# Refining a minibinder against a bacterial DUF2911 domain-containing protein

Target, a bacterial DUF2911 domain-containing protein: MRRAVLIIAMSLLAPGALAQTGKPTLPRVPLSPRATEVIAVGTGQVQVEYSRPFAKGRKIFGGLVPWGTVWRTGANAATTLKTNVGLTLGDVAVPKGTYTLYTLPGEKSWKLIVNRQTGQWGTEYDPKMDVARIGMNVETRADALEAFTISFLPEDAFRGSLRISWEKLTVSVPYAFRQ

Starting binder: MIVELDPETKKALIKQLRYLAKIYRPNIDEKEFNKFLKELFKDKEFMKKVGEMDDSDIQYIIFKYFEERQ

Here is the predicted structure of the unmutated complex.
Amino acid sequence: MRRAVLIIAMSLLAPGALAQTGKPTLPRVPLSPRATEVIAVGTGQVQVEYSRPFAKGRKIFGGLVPWGTVWRTGANAATTLKTNVGLTLGDVAVPKGTYTLYTLPGEKSWKLIVNRQTGQWGTEYDPKMDVARIGMNVETRADALEAFTISFLPEDAFRGSLRISWEKLTVSVPYAFRQ
Amino acid sequence: MIVELDPETKKALIKQLRYLAKIYRPNIDEKEFNKFLKELFKDKEFMKKVGEMDDSDIQYIIFKYFEERQ
Repeated sequence: MRRAVLIIAMSLLAPGALAQTGKPTLPRVPLSPRATEVIAVGTGQVQVEYSRPFAKGRKIFGGLVPWGTVWRTGANAATTLKTNVGLTLGDVAVPKGTYTLYTLPGEKSWKLIVNRQTGQWGTEYDPKMDVARIGMNVETRADALEAFTISFLPEDAFRGSLRISWEKLTVSVPYAFRQ
Repeated sequence: MIVELDPETKKALIKQLRYLAKIYRPNIDEKEFNKFLKELFKDKEFMKKVGEMDDSDIQYIIFKYFEERQ
């Protein structure tokens, strides 16, 4: 694990989605663990917060996650990208701001969808709020990955790839900090 | 311990179940969806465990339900 760090720890006190002991007003929708990936240069920072479902021996792609249907790319609350600087994702400029990331899985081609919705449950996709659909590189993994994982793989201080991995697939787009 | 769903939690769950069902049955009508809901909410093992499931677990149950009824 190289560079993609940061704190996921201590989200034990995650906001009111977790029950107390007393008379619980629980539960809402059950939750996958949340994770946050951060990459930074200087004061520029990009963060992806997401939930991490586990494979559990299930048929994932082509089953749980159908081909050809927009996928929340995680579980529970939407996968959220926050950036305080402009980015390039693939060949598309993405201004600073907060976005939801979806994907469109395909057997041979995937798209990353950058969407202006924020704060919604991941299943509440509105295609009218899409700002970009970006072709992704698709790789087959040698080892099956149990936990859904989003990560940054830096090439240098200003660029690298945003990677999304689960089971036997890794899909990715290049990222670059603008400015 | 079996936890009863309060009305607001149940309403929220039904909203999510409807979305998830449409992933596998895009043209699902209310009759078919309500049949699915009744069968799901009668399942005591599901109701006991729903508080421990993440929504990918729930989604997989829905996938299997509709896969078996193609």

All structures and binding changes here are computed predictions, not measurements.

## Round 1: S56I

Binder S56, in helix 4, hydrogen-bonds to target R58. What does S56I do to target engagement?

Result: Engagement is predicted to strengthen, and this variant becomes the current lead. I56 gives up the R58 bonds to rest against target P53 and A75. The binder shifts, adding hydrogen bonds from D54 to the target's S32 backbone and from D55 to target W121. This patch seems to reward a nonpolar side chain.

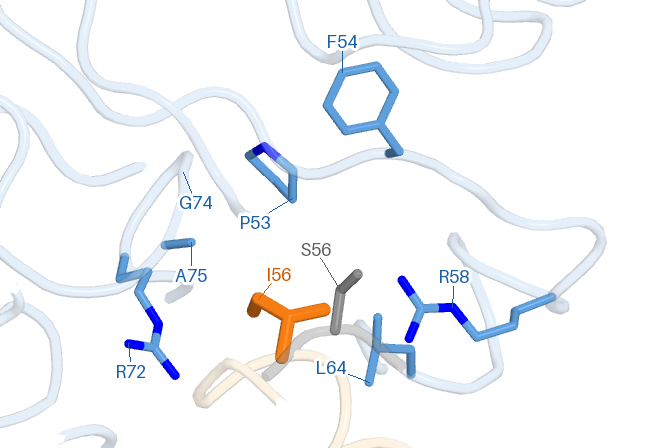
S56I near target P53, R58 and A75, with the old side chain gray, the new one orange and target residues blue. These views use one predicted model apiece and draw its polar contacts as dashes; only those that persist from model to model count as bonds in the text.

## Round 2: Y24L and F63W

Binder Y24, in helix 1, touches target L64 and P66 and hydrogen-bonds to the L64 backbone. Binder F63, in helix 4, lies against target G63 and L64. A colleague thinks Y24L with F63W binds more poorly than the current lead. Is that so?

Result: Yes, predicted binding is weaker, and both substitutions are dropped. L24 keeps its neighbors but loses the hydrogen bond, while W63 reaches target K59 and bonds to the target's G63 backbone. The loss may outweigh the gain, though this round cannot separate them.

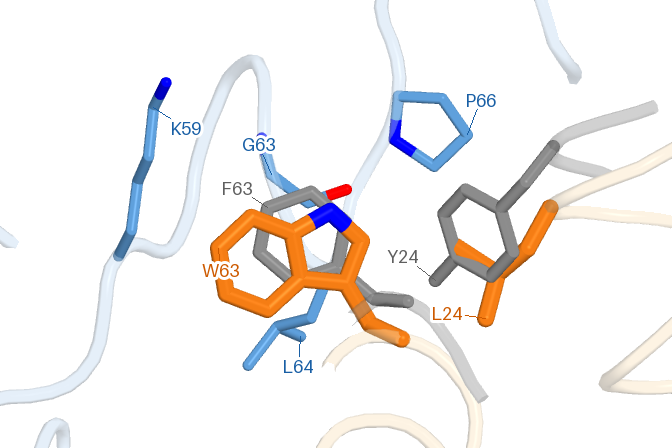
Y24L and F63W with target K59, G63, L64 and P66.

## Round 3: T9S

In the current lead, T9 in helix 1 makes no lasting contact with the target. Quick check on T9S: gain, loss, or wash?

Result: A predicted wash, so T9 stays. Serine finds no stable partner either, suggesting that threonine's extra methyl group matters little here.

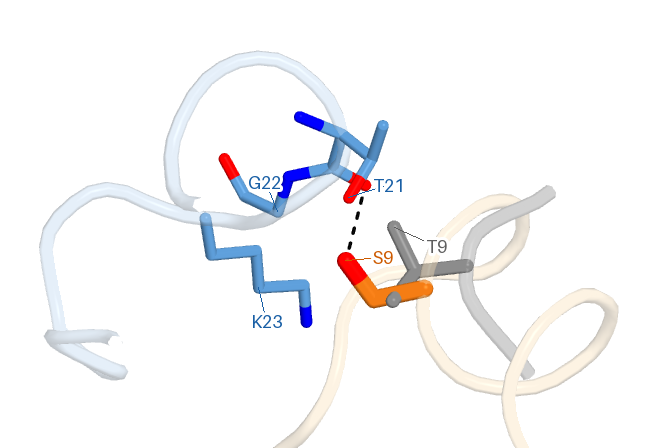
T9S near target T21, G22 and K23, with the old binder laid onto the new pose.

## Round 4: E4D and L20I

Binder E4, in a loop, has no regular target partner, and L20 in helix 1 only grazes target R72 and T123. What follows from E4D with L20I?

Result: Probably no change in modelled engagement, and neither is kept. D4 just brushes target T25, while I20 makes no consistent contact. These conservative swaps appear to have little interaction to lose and add little of their own.

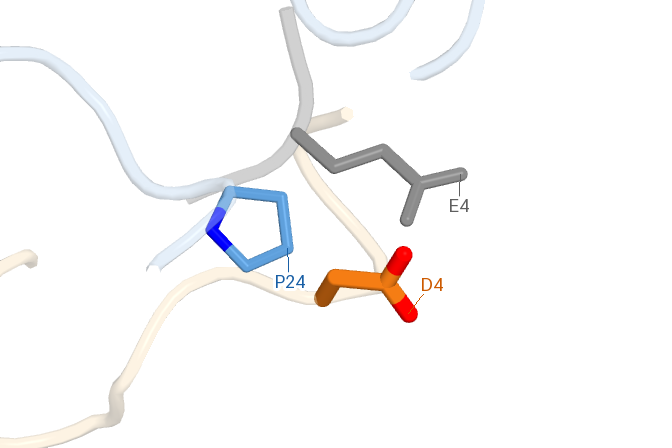
E4D near target P24, with the old binder overlaid on the new pose.

## Round 5: I56V and Q59D

In helix 4, binder I56 touches target P53 and A75. Binder Q59 rests on target L64 and hydrogen-bonds to its backbone and to target R72. Would a colleague be justified in expecting poorer binding from I56V with Q59D?

Result: No, computed binding is comparable, and the current lead stands. V56 holds the same patch and also touches target L64. D59 loses its L64 contacts but forms a salt bridge with target R72, while binder D55 loses its own bridge to that arginine. The exchanges may roughly cancel.

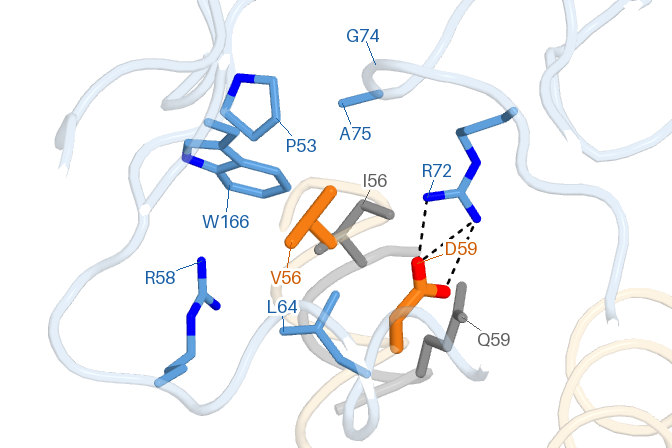
I56V and Q59D with target P53, L64, R72 and A75.

## Round 6: E52V

Binder loop residue E52 skims target R28 and V29. Is E52V a gain, a loss, or a wash?

Result: A wash in the prediction, so E52 remains. V52 makes only glancing contact with target L31. The position is probably too peripheral for its charge to count for much.

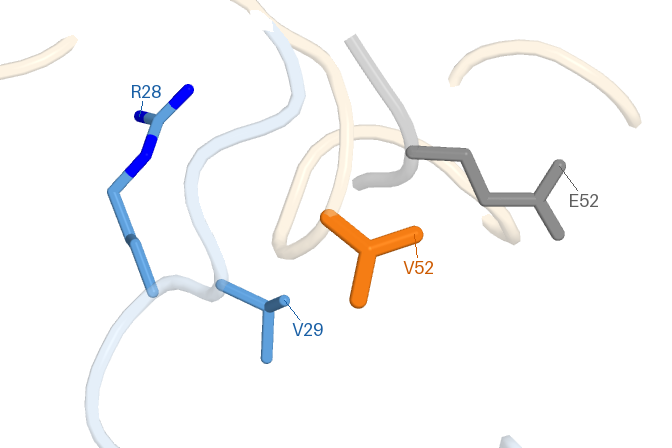
E52V beside target R28 and V29.

## Round 7: Y24L

Binder Y24 lies against target L64 and P66 and hydrogen-bonds to the L64 backbone. What would you predict for Y24L alone?

Result: Much weaker engagement is predicted, and Y24 stays. Leucine still touches both residues but has no hydroxyl for the hydrogen bond. Binder D54 also loses its bond to the target's S32 backbone, and Q59 its packing against target L64, so tyrosine plausibly anchors the pose. The milder loss in round 2 suggests that W63 partly compensates there.

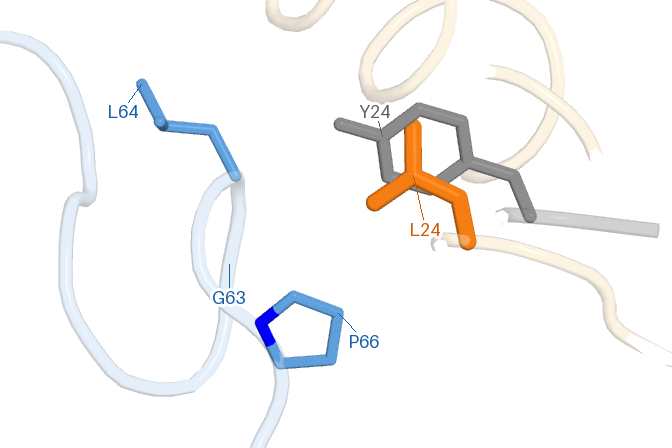
Y24L with target G63, L64 and P66.

## Round 8: D54M

Binder D54, in the loop before helix 4, touches target L31 and hydrogen-bonds to the side chain and backbone of target S32. My colleague suspects that D54M weakens binding. Do you agree?

Result: Yes, the modelled binding is weaker, and D54 is retained. Methionine settles against target P30 but loses the S32 bonds. A nonpolar contact seems a poor replacement for a carboxylate that can accept hydrogen bonds.

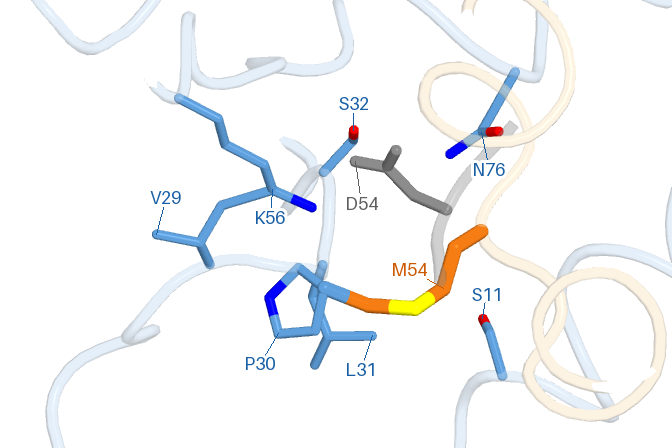
D54M with target P30, L31, S32 and N76.

## Round 9: Y60F

Binder Y60, in helix 4, leans on target R58 and L64. A quick call on Y60F: gain, loss, or wash?

Result: The model calls it a wash, and Y60 stays. Phenylalanine keeps both contacts, which suggests that the ring does the work here and the hydroxyl is dispensable.

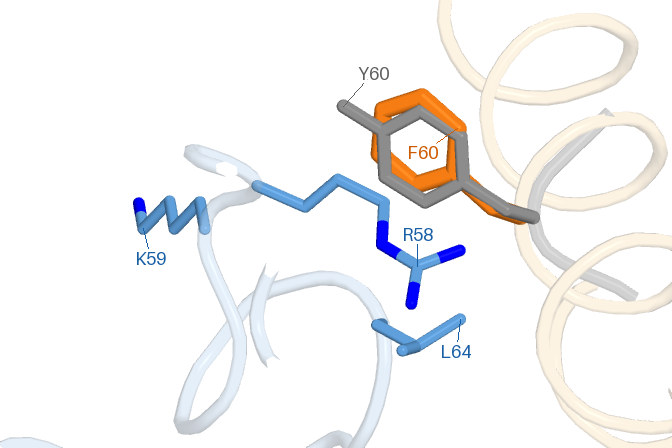
Y60F beside target R58, K59 and L64.

## Round 10: I23Y and Q59R

Binder I23, in helix 1, sits against target P66, while Q59 hydrogen-bonds to target R72 and the target's L64 backbone. How does engagement respond to I23Y with Q59R?

Result: It is predicted to be far weaker, and the pair is discarded. The binder cannot be placed reliably, so no contacts explain the result. Arginine might be repelled by target R72, or tyrosine might crowd target P66, but neither substitution can be singled out.

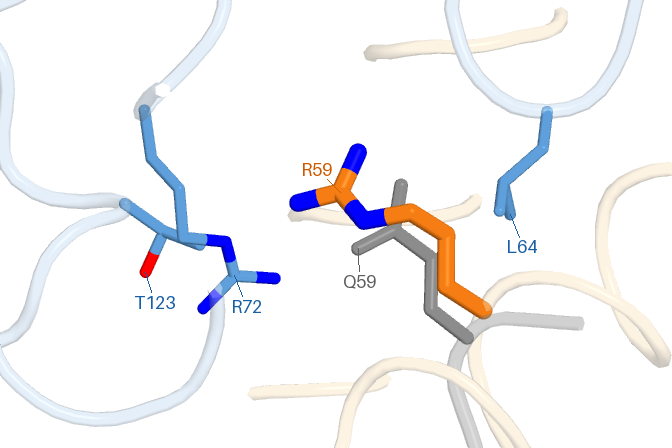
Q59R with target L64, R72 and T123.

## Round 11: E4L and D57E

Binder E4 has no settled target contact, whereas D57 in helix 4 forms salt bridges with target K56 and R58. Is it true, as a colleague believes, that E4L with D57E binds more poorly?

Result: No, binding is expected to be similar, and neither is adopted. L4 finds no partner, and E57 keeps only the bridge to target K56. A negative charge near this basic patch may matter more than its exact reach.

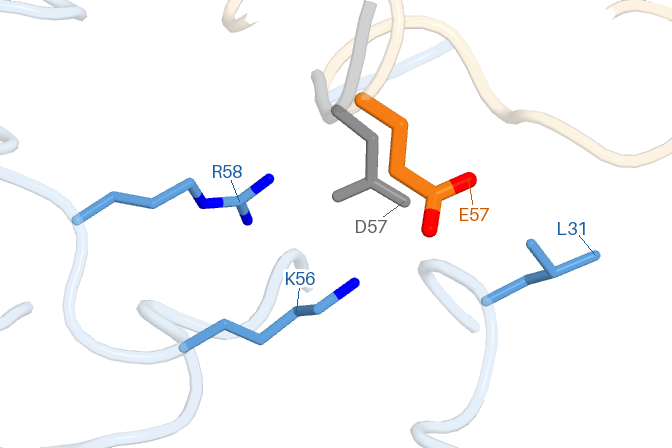
D57E with target L31, K56 and R58.

## Round 12: I56D

Binder I56 nestles against target P53 and A75. Gain, loss, or wash for I56D?

Result: A predicted loss, so I56 stays. Aspartate makes a salt bridge and a backbone hydrogen bond with target R58 and touches target L64, but leaves P53 and A75. As with the original serine, polar bonds to R58 appear to be worth less than covering the nonpolar patch, which both isoleucine and valine do.

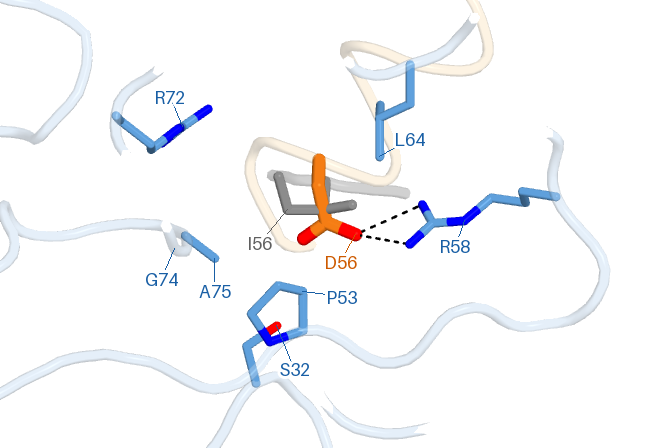
I56D with target P53, R58, L64 and A75.

## Round 13: L20F and V50L

Binder L20, in helix 1, lightly brushes target R72 and T123, and V50 in helix 3 has no persistent target contact. What is the consequence of L20F with V50L?

Result: Stronger engagement is predicted, and both substitutions enter the current lead. F20 now lies against target R72 and T123, while L50 still lacks a partner. Binder D54 and D55 add contacts with target N76, and I56 reaches target L64. The larger ring plausibly fills space that leucine and isoleucine leave open, although an indirect effect of L50 cannot be excluded.

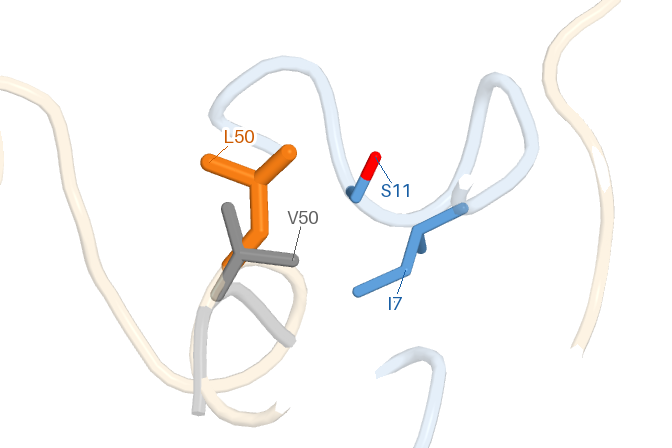
V50L near target I7 and S11, with the old binder superimposed on the new pose.

## Round 14: Q59N

Binder Q59 links the target's L64 backbone and R72 through hydrogen bonds. A colleague expects Q59N to bind more poorly than the current lead. What is your opinion?

Result: The prediction agrees, and Q59 is kept. Asparagine, one methylene shorter, still touches target L64 but makes neither bond, so reach probably matters. The equally short aspartate in round 5 may get by because its charge preserves a link to target R72, though it comes paired with I56V.

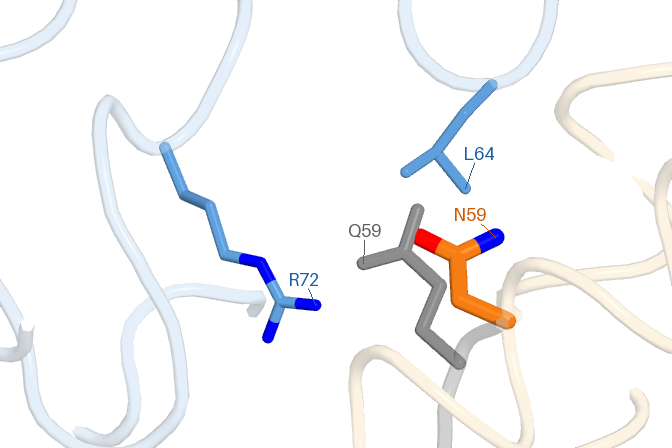
Q59N with target L64 and R72.

## Round 15: T9E

In the current lead, binder T9 touches target A9. Quick check on T9E: gain, loss, or wash?

Result: A computed wash, and T9 remains. Glutamate touches target T25 instead. With its partners changing between poses and serine also tolerated, this position seems to contribute little.

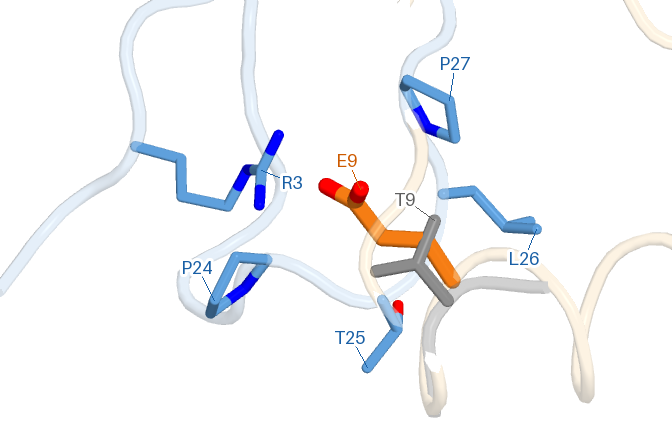
T9E near target P24, T25 and L26, with the old binder laid onto the new pose.

## Round 16: F63V

Binder F63, in helix 4, covers target G63 and L64. What do you predict for engagement after F63V?

Result: Modelled engagement weakens, and F63 stays. Valine scarcely reaches either residue. Because glycine offers no side chain to meet it, a large ring is probably needed to span the gap to this stretch of target backbone.

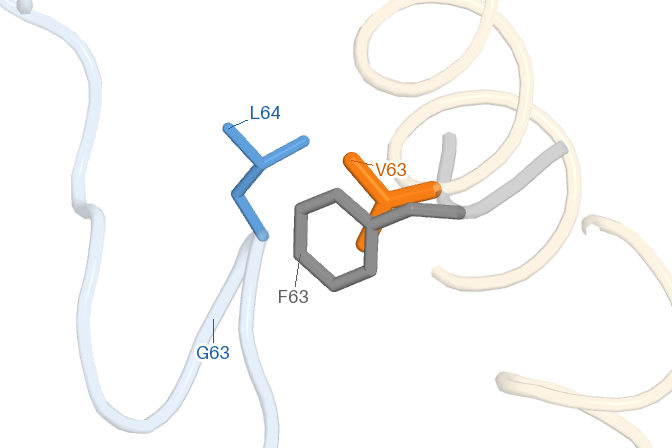
F63V beside target G63 and L64.

## Which design comes out ahead?

The best design carries S56I, L20F and V50L. It is predicted to bind far better than the starting binder, with a confidently modelled interface.

Final binder: MIVELDPETKKALIKQLRYFAKIYRPNIDEKEFNKFLKELFKDKEFMKKLGEMDDIDIQYIIFKYFEERQ

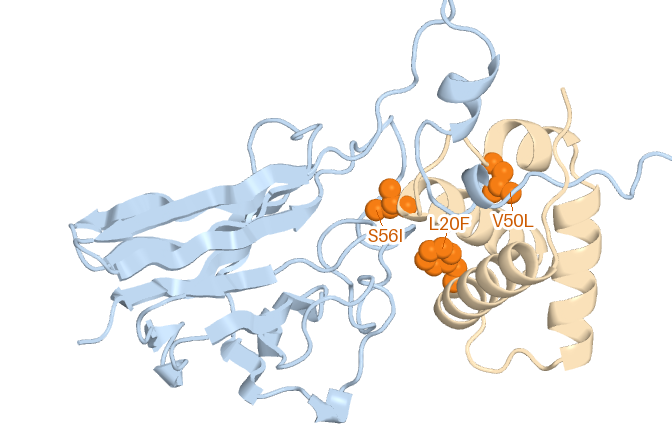
The final complex, with the target pale blue, the binder pale orange and the side chains that differ from the start as orange spheres.

## What does this target want from a binder?

The predictions favor an interface carried by binder helices 1 and 4 and the loop residue D54. Binder position 56 does best with a branched nonpolar side chain against target P53 and A75. Aromatic rings suit position 63, over target G63 and L64, and position 60, where the hydroxyl is optional. Phenylalanine at 20, against target R72 and T123, looks helpful too, though it is tested only alongside V50L.

The favored polar anchors are binder Y24, bonding to the target's L64 backbone, D54, bonding to target S32, and Q59, spanning target L64 and R72. The best design also keeps acidic D55 by target R72 and D57 by target K56 and R58, although removing these charges is untested.

The predictions argue against serine or aspartate at binder position 56, leucine at 24, methionine at 54, asparagine at 59, valine at 63, and the pairing of I23Y with Q59R. The substitutions tried at peripheral positions 4, 9 and 52 offer no predicted benefit.